Our target is a bacterial virulence protein.

Target sequence: MIKSIDHIVLTAQNIEQTITFYCDVLEMQLETFAPPDGSPARQALKFGNQKINLHDAKAPYVPHAKNPTSGAIDICFLSDLSIQEWIKRFGSHNIPIENGPVQKTGATGPLMSIYVRDPDGSLIEISNQI

Starting antibody Fv, numbered sequentially along each chain: VH: QVQLVQSGAEVKKPGASVKVSCKASGYTFTDYSYNWVRQAPGQGLEWMGWIFPKADLIDYAQKVQGRVTMTADTSTSTAYMDLRSLRSDDTAVYYCARGDFPRESNALDVWGQGTTVTVSS VL: DIVMTQTPLSLSVTPGQPASISCKSSQSLLTHDGITYLYWYLQKPGQPPQLLIYEASKRDSGVPDRFSGSGSGTDFTLKISRVEAEDVGIYYCMQSKLMPITFGQGTKVEIK

Here is the predicted structure of the unmutated complex.
């Protein structure tokens, strides 16, 4: 029985720009992990009980998705920070809102959502449960 | 019998304020947004702003930013628009309209009857 | 702001004949979820606007099937297959993809 998503992989065109967006704007926590085989350190973005492992598009770690493509993620994050505060935060970081506010159907009920793009054009939905 | 009923016509002098009410009935008030749209004589429709009471979401059109306050009283199912520092070009019919968020849209599916505000010296 | 442009601004129609109104947006109204945030309203003389079409092509409840909306992206059309006397008024398109919500200038439809 599947209980939850533990992690996903994000393929980034520019790791430093991706870290800036997800850590500085979205306030995720950067984690660095050194693989036991001596290969270069890997990076992940942590939030709540989940993480996003980062792959460099120029050299994705093996194994990887069949098409490890930047800009290919479409994901919704839940937040306790109000949508009005998110709009202010995105504005202060010069990140345009692509759509919303608009009500959407979430996994557990209705959401109030806005949409932005990450540095590679991945679609990022930020939502409050309502 | 879903409806929005607005307060009556107002005549004001420049520099005064007006507060228009919009009372909702026949549905759950907090599930919808409340949009204020005005129409100057012989002119088209101009969106002024909205409030979504359930999520504390408020936004104003730039043209009226700083002069308008939109509020909602959930205990009376009533939305309000307060427009201050009135000018003669604020003469218009002011409509409230609910936005149909439950349909995952902002369709303005129910409109009040309109409130005529006349600003003259 | 997304600019909405209607043509024509005025239309005289013989009763029973078709009418067609164009609305163009300054940018695409389609979003990632496949929804087109485009709406049509009719304002009859002396009345508030009433919703006719949402999501570019869906009729609101109670709207006669002689009204149809079409289009995608930036180009939209409202058609009335046979104009009746009760269809007289000003037709507006509206978008809600981005704030602020914006309307077209309106198209006045008259019977001749």
């Amino acid at each position: 029985m599947i209980k939850s998503i533990d992690h996903i992989v994000l393929t980034a065109q520019n790791i430093e720009q991706t870290i800036t967006f997800y850590c500085d704007v979205l306030e995720m926590q950067l984690e660095t992990f050194a693989p036991p085989d001596g290969s270069p350190a890997r990076q992940a973005l942590k939030f709540g009980n989940q993480k996003i492992n980062l792959h460099d598009a120029k050299a994705p770690y093996v194994p990887h998705a069949k098409n490890p493509t930047s800009g290919a993620i479409d994901i919704c994050f839940l937040s306790d920070l109000s949508i009005q505060e998110w709009i202010k935060r995105f504005g202060s970081h010069n990140i345009p809102i692509e759509n919303g506010p608009v009500q959407k159907t979430g996994a557990t009920g209705p959401l109030m959502s806005i949409y932005v793009r990450d540095p590679d054009g991945s679609l990022i939905e930020i939502s409050n449960q309502i | 019998q879903v409806q929005l009923v607005q307060s009556g016509a107002e005549v004001k002098k420049p520099g005064a304020s007006v507060k228009v009410s919009c009372k909702a009935s026949g549905y759950t008030f907090t599930d919808y947004s409340y949009n204020w749209v005005r129409q100057a004589p012989g002119q088209g429709l101009e969106w002024m702003g909205w409030i979504f009471p359930k999520a504390d979401l408020i936004d104003y059109a730039q043209k009226v930013q700083g002069r308008v306050t939109m509020t909602a009283d959930t205990s009376t199912s009533t939305a309000y628009m307060d427009l201050r520092s009135l000018r003669s070009d604020d003469t218009a019919v002011y409509y409230c309209a609910r936005g149909d968020f439950p349909r995952e849209s902002n369709a303005l599916d129910v409109w009040g009857q309109g409130t005529t505000v006349t600003v003259s010296s | 702001d997304i600019v909405m442009t209607q043509t024509p601004l005025s239309l005289s129609v013989t009763p029973g004949q078709p009418a067609s109104i164009s609305c163009k947006s300054s940018q695409s109204l389609l979003t990632h979820d496949g929804i087109t945030y485009l709406y049509w309203y009719l304002q009859k003389p002396g009345q508030p606007p009433q919703l006719l079409i949402y999501e570019a092509s869906k009729r609101d409840s109670g709207v006669p099937d002689r009204f149809s909306g079409s289009g995608s992206g930036t180009d939209f059309t409202l058609k009335i297959s046979r104009v009746e006397a009760e269809d007289v008024g000003i037709y507006y398109c509206m978008q809600s993809k981005l704030m602020p919500i914006t309307f077209g200038q309106g198209t006045k439809v008259e019977i001749k």

Every structure and every verdict on binding here comes from prediction, not measurement.

We begin with a variant carrying VH P102I and VL K97S, and computed binding goes down. In the starting design, the proline only grazes target Q103, and the lysine lightly brushes target E98, N99 and G100. The variant cannot be placed reliably on the target. Perhaps the proline holds CDR-H3 in shape, but we cannot separate the two mutations. The starting design remains the template, the best design so far, on which each variant is built.

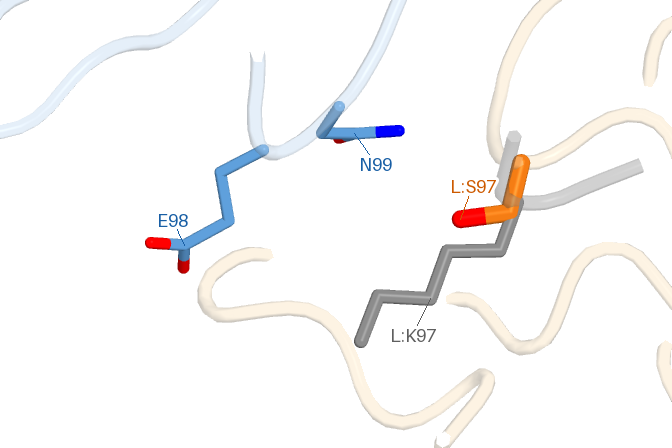
VL K97S beside target E98 and N99, with the old side chain in gray, the new one in orange and target residues in blue. Only one of the repeated predictions is pictured each time, with dashes for its possible hydrogen bonds; only those that persist from model to model count as bonds in the text.

Now take VH N106S, in CDR-H3. The predicted loss is large. The asparagine sits at the fringe of target P101 and V102, and with serine there is no dependable model of the complex. Such light contact hardly explains the result, though the longer amide may support the loop or reach partners that serine cannot.

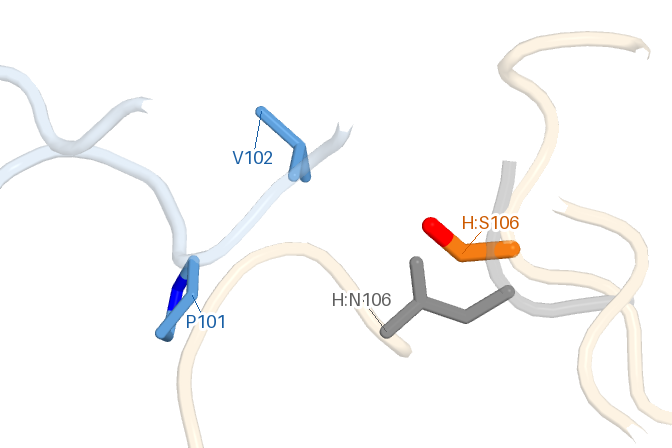
VH N106S near target P101 and V102.

Pair VH L57I with VL Y37Q, and the modelled interaction gets much weaker. The CDR-H2 leucine rests against target P101 and M112, while the CDR-L1 tyrosine lies on target V102 and hydrogen-bonds to K104. The variant's position is uncertain. Losing the aromatic ring is a plausible cause, but either mutation could contribute.

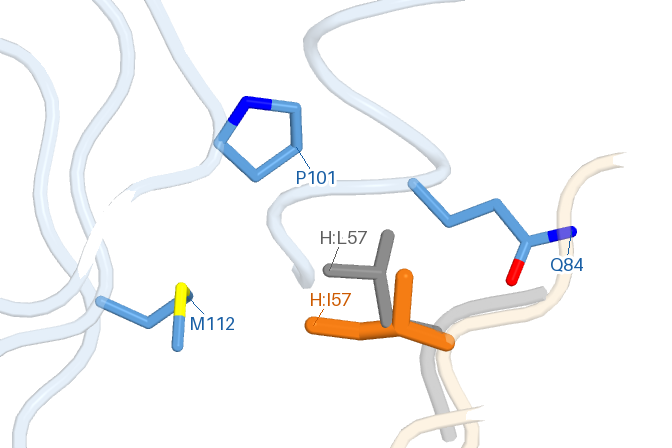
VH L57I, with the variant laid onto the template's pose, beside target Q84, P101 and M112.

What about VH F101V, in CDR-H3? It is predicted to be beneficial. Phenylalanine contacts target Q103 and M112; valine keeps Q103 and lets go of M112. Meanwhile, VH L57 gains contact with target I83. My reading is that a smaller hydrophobic side chain lets the neighbouring loops settle better. This variant becomes the template.

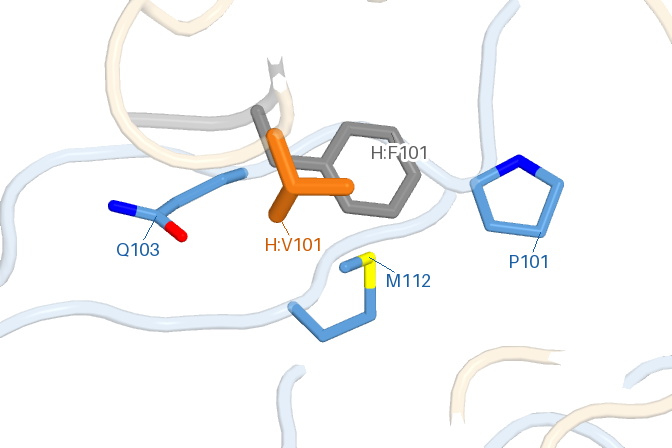
VH F101V among target P101, Q103 and M112.

The next variant combines VH L57I with VL I35K, and it comes out behind in the prediction. The template's leucine spans target I83, Q84, P101 and M112, whereas isoleucine here retains only M112. VL I35 skims target K104, but its replacement finds no lasting partner, and the hydrogen bond from VL Y37 to K104 disappears. A new positive charge near that target lysine may be unwelcome, although the reduced packing could matter too.

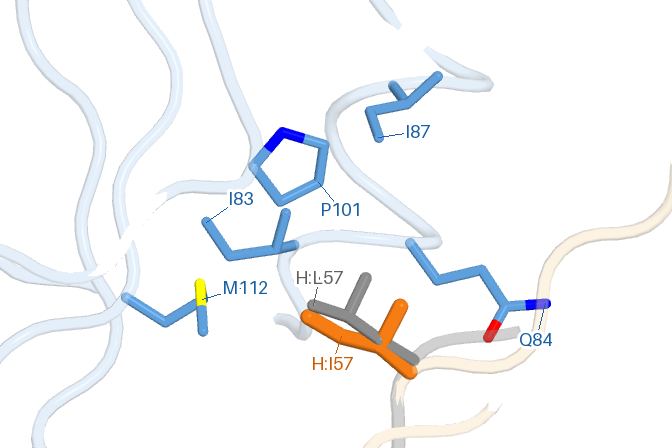
VH L57I with target I83, Q84, I87, P101 and M112.

Back in CDR-H3, VH S105N is predicted to be neutral. Serine makes no consistent contact, and asparagine only just reaches target V102, apparently too little to matter. We keep the template.

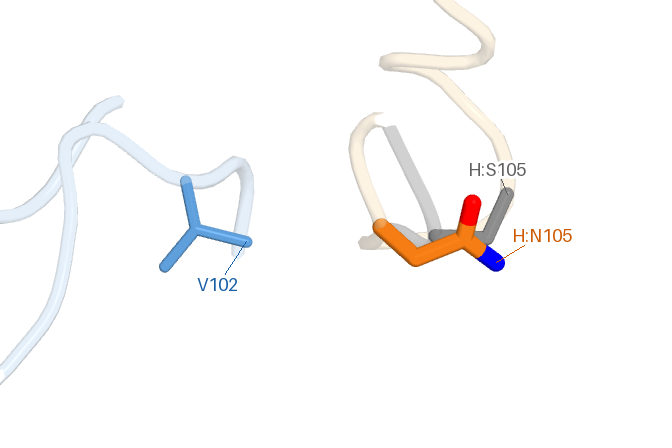
VH S105N next to target V102.

With VH E104S and VL K97E together, computed binding goes down. VH E104 lies along target Q103 and K104 and hydrogen-bonds to T105, including its backbone; serine instead contacts target P110. VL K97 uses its backbone to bond with target N99 and G100. Glutamate there keeps the N99 bond and adds a backbone hydrogen bond and a salt bridge to target K104.

Notice that the whole binder shifts. VH W50 meets target M112, the VH V101 backbone bonds to target Q103, and VL Y37 leans on target K104. But VH F52 and K54 leave target I130, and VH I58 loses its backbone bond to target Q84. The new salt bridge seems unable to pay for what is surrendered.

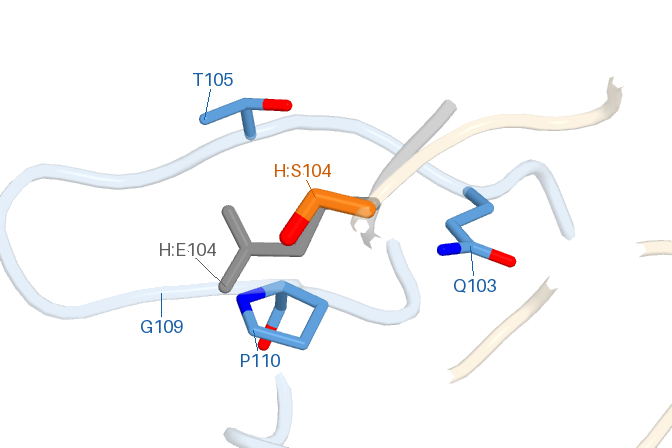
VH E104S, with the old binder laid onto the new pose, near target Q103, T105, G109 and P110.

In CDR-H2, VH K54I gives a predicted loss. Both side chains rest on target I130, so the local contact does not explain it. Farther away, VL M99 gains contact with target P101, while VL K97 loses its backbone bond to target N99. That trade may be the cost; either way, a hydrophobic neighbour does not automatically call for a hydrophobic residue.

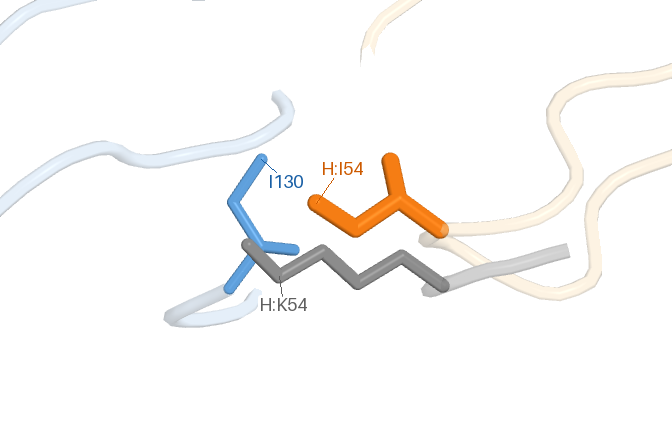
VH K54I against target I130.

Consider VH L57Q with VL T31S. The modelled interaction gets weaker. Glutamine keeps target I83, Q84 and M112 and hydrogen-bonds to N128, but gives up P101. In CDR-L1, serine exchanges threonine's packing on target N99 for a hydrogen bond. VL D33 and M99 gain packing with target K104 and P101 respectively, while VH K54 loses target I130. Polar groups must shed water to bond, which may be why the new bonds fail to compensate.

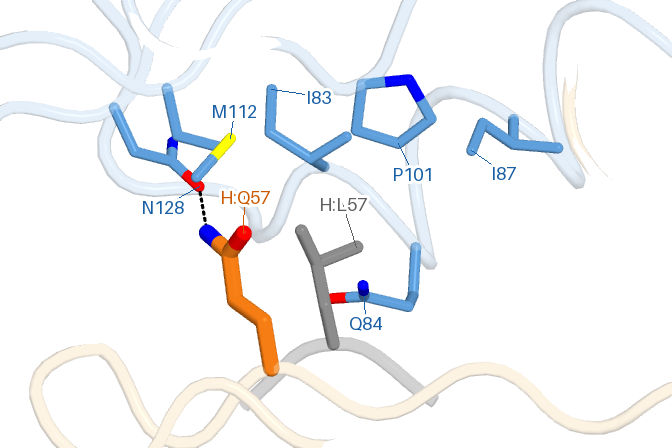
VH L57Q surrounded by target I83, Q84, I87, P101, M112 and N128.

Over in CDR-L3, VL L98Y comes out far behind in the prediction. Leucine sits against target E98, and with tyrosine no convincing arrangement emerges. The rigid, larger ring may simply not fit beside this target loop.

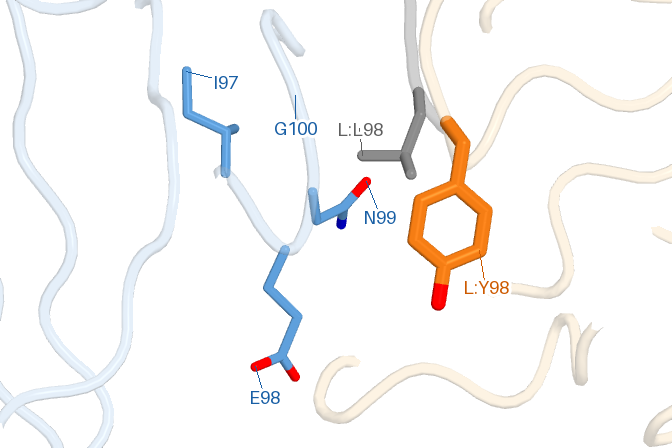
VL L98Y alongside target I97, E98, N99 and G100.

Here is VH P53L together with VH S105N, and computed binding goes up. Neither proline nor leucine at VH 53 holds a contact with the target, and the asparagine again just grazes target V102. Since S105N alone is neutral, P53L appears to matter, by itself or in concert with it. The contacts do not say why; removing proline might relax CDR-H2. Both mutations join F101V in the template.

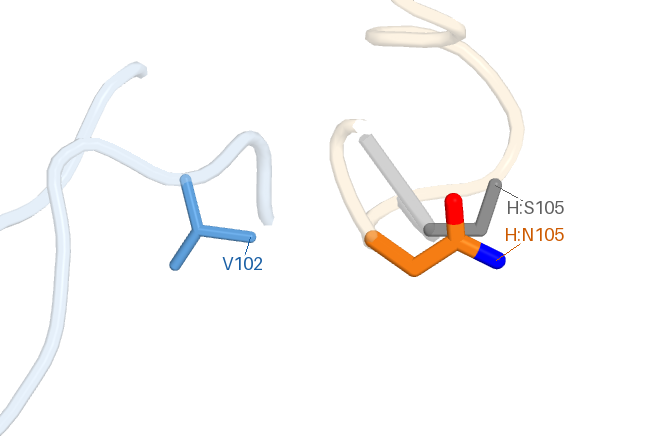
VH S105N beside target V102.

From there, VH F52P plus VH N105F is predicted to be strongly deleterious. VH F52 covers target M112 and I130, while VH N105 sits at the edge of target V102. The variant has no trustworthy placement. Proline removes an aromatic surface and may bend CDR-H2, and the new phenylalanine may crowd CDR-H3; we cannot tell which dominates.

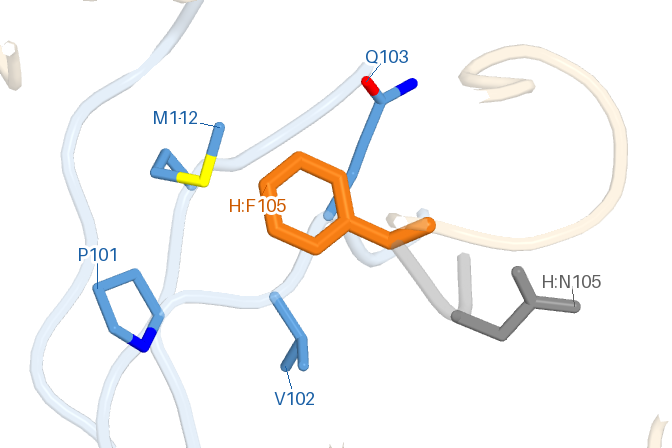
VH N105F near target P101, V102, Q103 and M112.

Suppose we restore two original residues, with VH V101F and VH N105S. Computed binding goes down sharply. Phenylalanine regains target M112 alongside Q103, serine withdraws from target V102, and VL K97 loses its backbone bond to target N99. This agrees with the earlier preference for valine, and shows that P53L is not enough on its own to sustain the template's predicted gains.

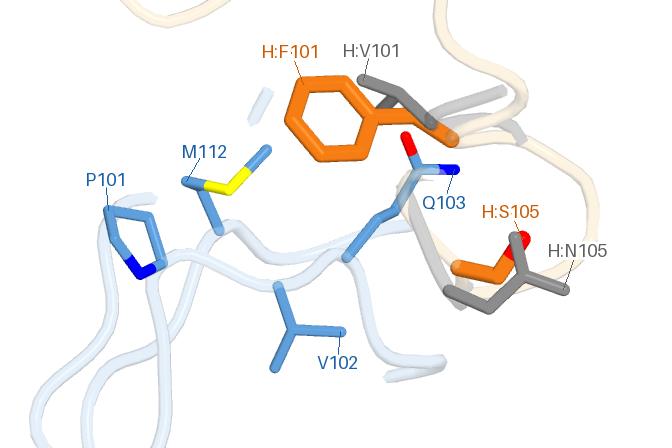
VH V101F and VH N105S with target P101, V102, Q103 and M112.

Combining VH L57I and VH E104M leaves computed binding about the same. Isoleucine keeps target Q84, P101 and M112 but not I83. Methionine finds no stable partner, abandoning glutamate's contacts with target Q103, K104 and T105. VH V101 switches from target Q103 to M112, VH F52 leaves target I130, and VH N106 loses its hydrogen bond to the backbone of target P101. The contacts do not explain why so much loss costs so little. The template is unchanged.

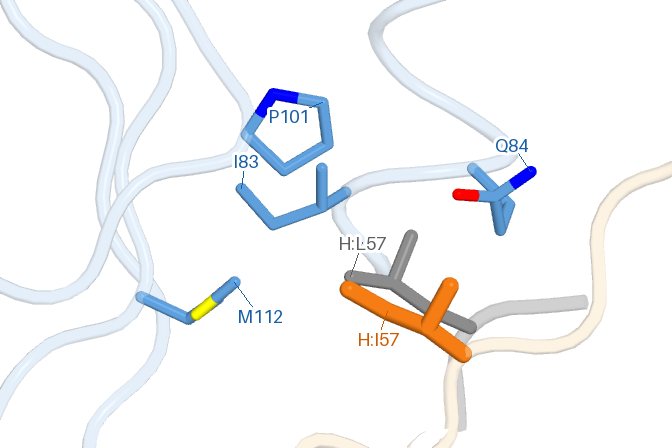
VH L57I facing target I83, Q84, P101 and M112.

Put VH L57I with VL D60E, and we get a predicted gain. Isoleucine again holds target Q84, P101 and M112 without I83, and neither acidic residue in CDR-L2 steadily engages the target. The contacts offer no clear cause. L57I is never tested alone and its variants fare differently, so neither mutation earns individual credit. Both are carried forward.

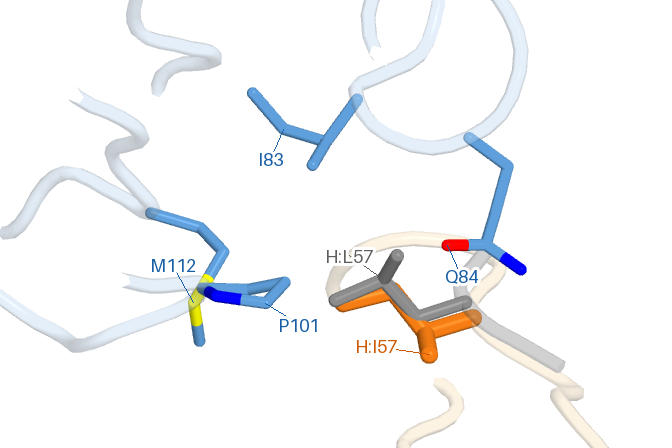
VH L57I beside target I83, Q84, P101 and M112.

That gives us the best design overall, carrying VH P53L, L57I, F101V and S105N, plus VL D60E. It comes out far ahead of the start in the prediction, with moderate confidence in its modelled interface.

Final sequence: VH: QVQLVQSGAEVKKPGASVKVSCKASGYTFTDYSYNWVRQAPGQGLEWMGWIFLKADIIDYAQKVQGRVTMTADTSTSTAYMDLRSLRSDDTAVYYCARGDVPRENNALDVWGQGTTVTVSS VL: DIVMTQTPLSLSVTPGQPASISCKSSQSLLTHDGITYLYWYLQKPGQPPQLLIYEASKRESGVPDRFSGSGSGTDFTLKISRVEAEDVGIYYCMQSKLMPITFGQGTKVEIK

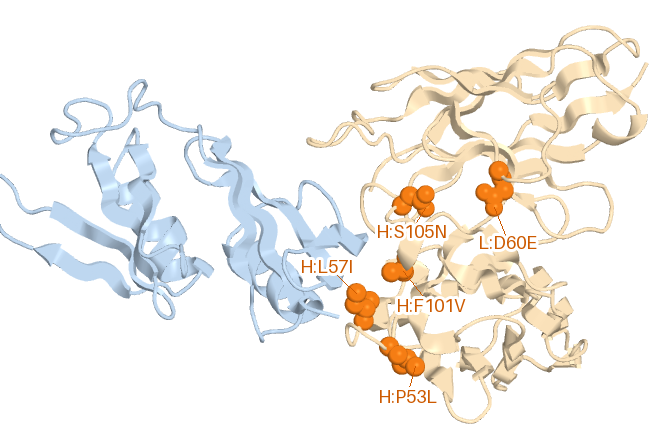
The final complex, with the target in pale blue, the binder in pale orange and side chains that differ from the start as orange spheres.

So what does this target want? The predictions favor aromatic and aliphatic packing from CDR-H2: VH W50 on target P101, VH F52 on target M112 and I130, and isoleucine or leucine at VH 57 across target Q84, P101 and M112. Lysine is preferred to isoleucine at VH 54. In CDR-H3, they favor a compact valine at VH 101 against target Q103, and asparagine at VH 106, bonding to the backbone of target P101. VH E104 hydrogen-bonds to target T105, though methionine is tolerated in one pairing. VH L53 with N105 helps despite scant contact.

On VL, the favored design keeps D33 in a salt bridge with target K104, Y37 on target V102, H32 on target Y115 and L123, and L98 along target I97 to N99, with the VL K97 backbone bonded to target N99 and G100. The predictions argue against large rings at VH 101 and VL 98, against serine at VH 106 and, more tentatively, against removing the aromatics at VH 52 and VL 37 or adding positive charge near target K104.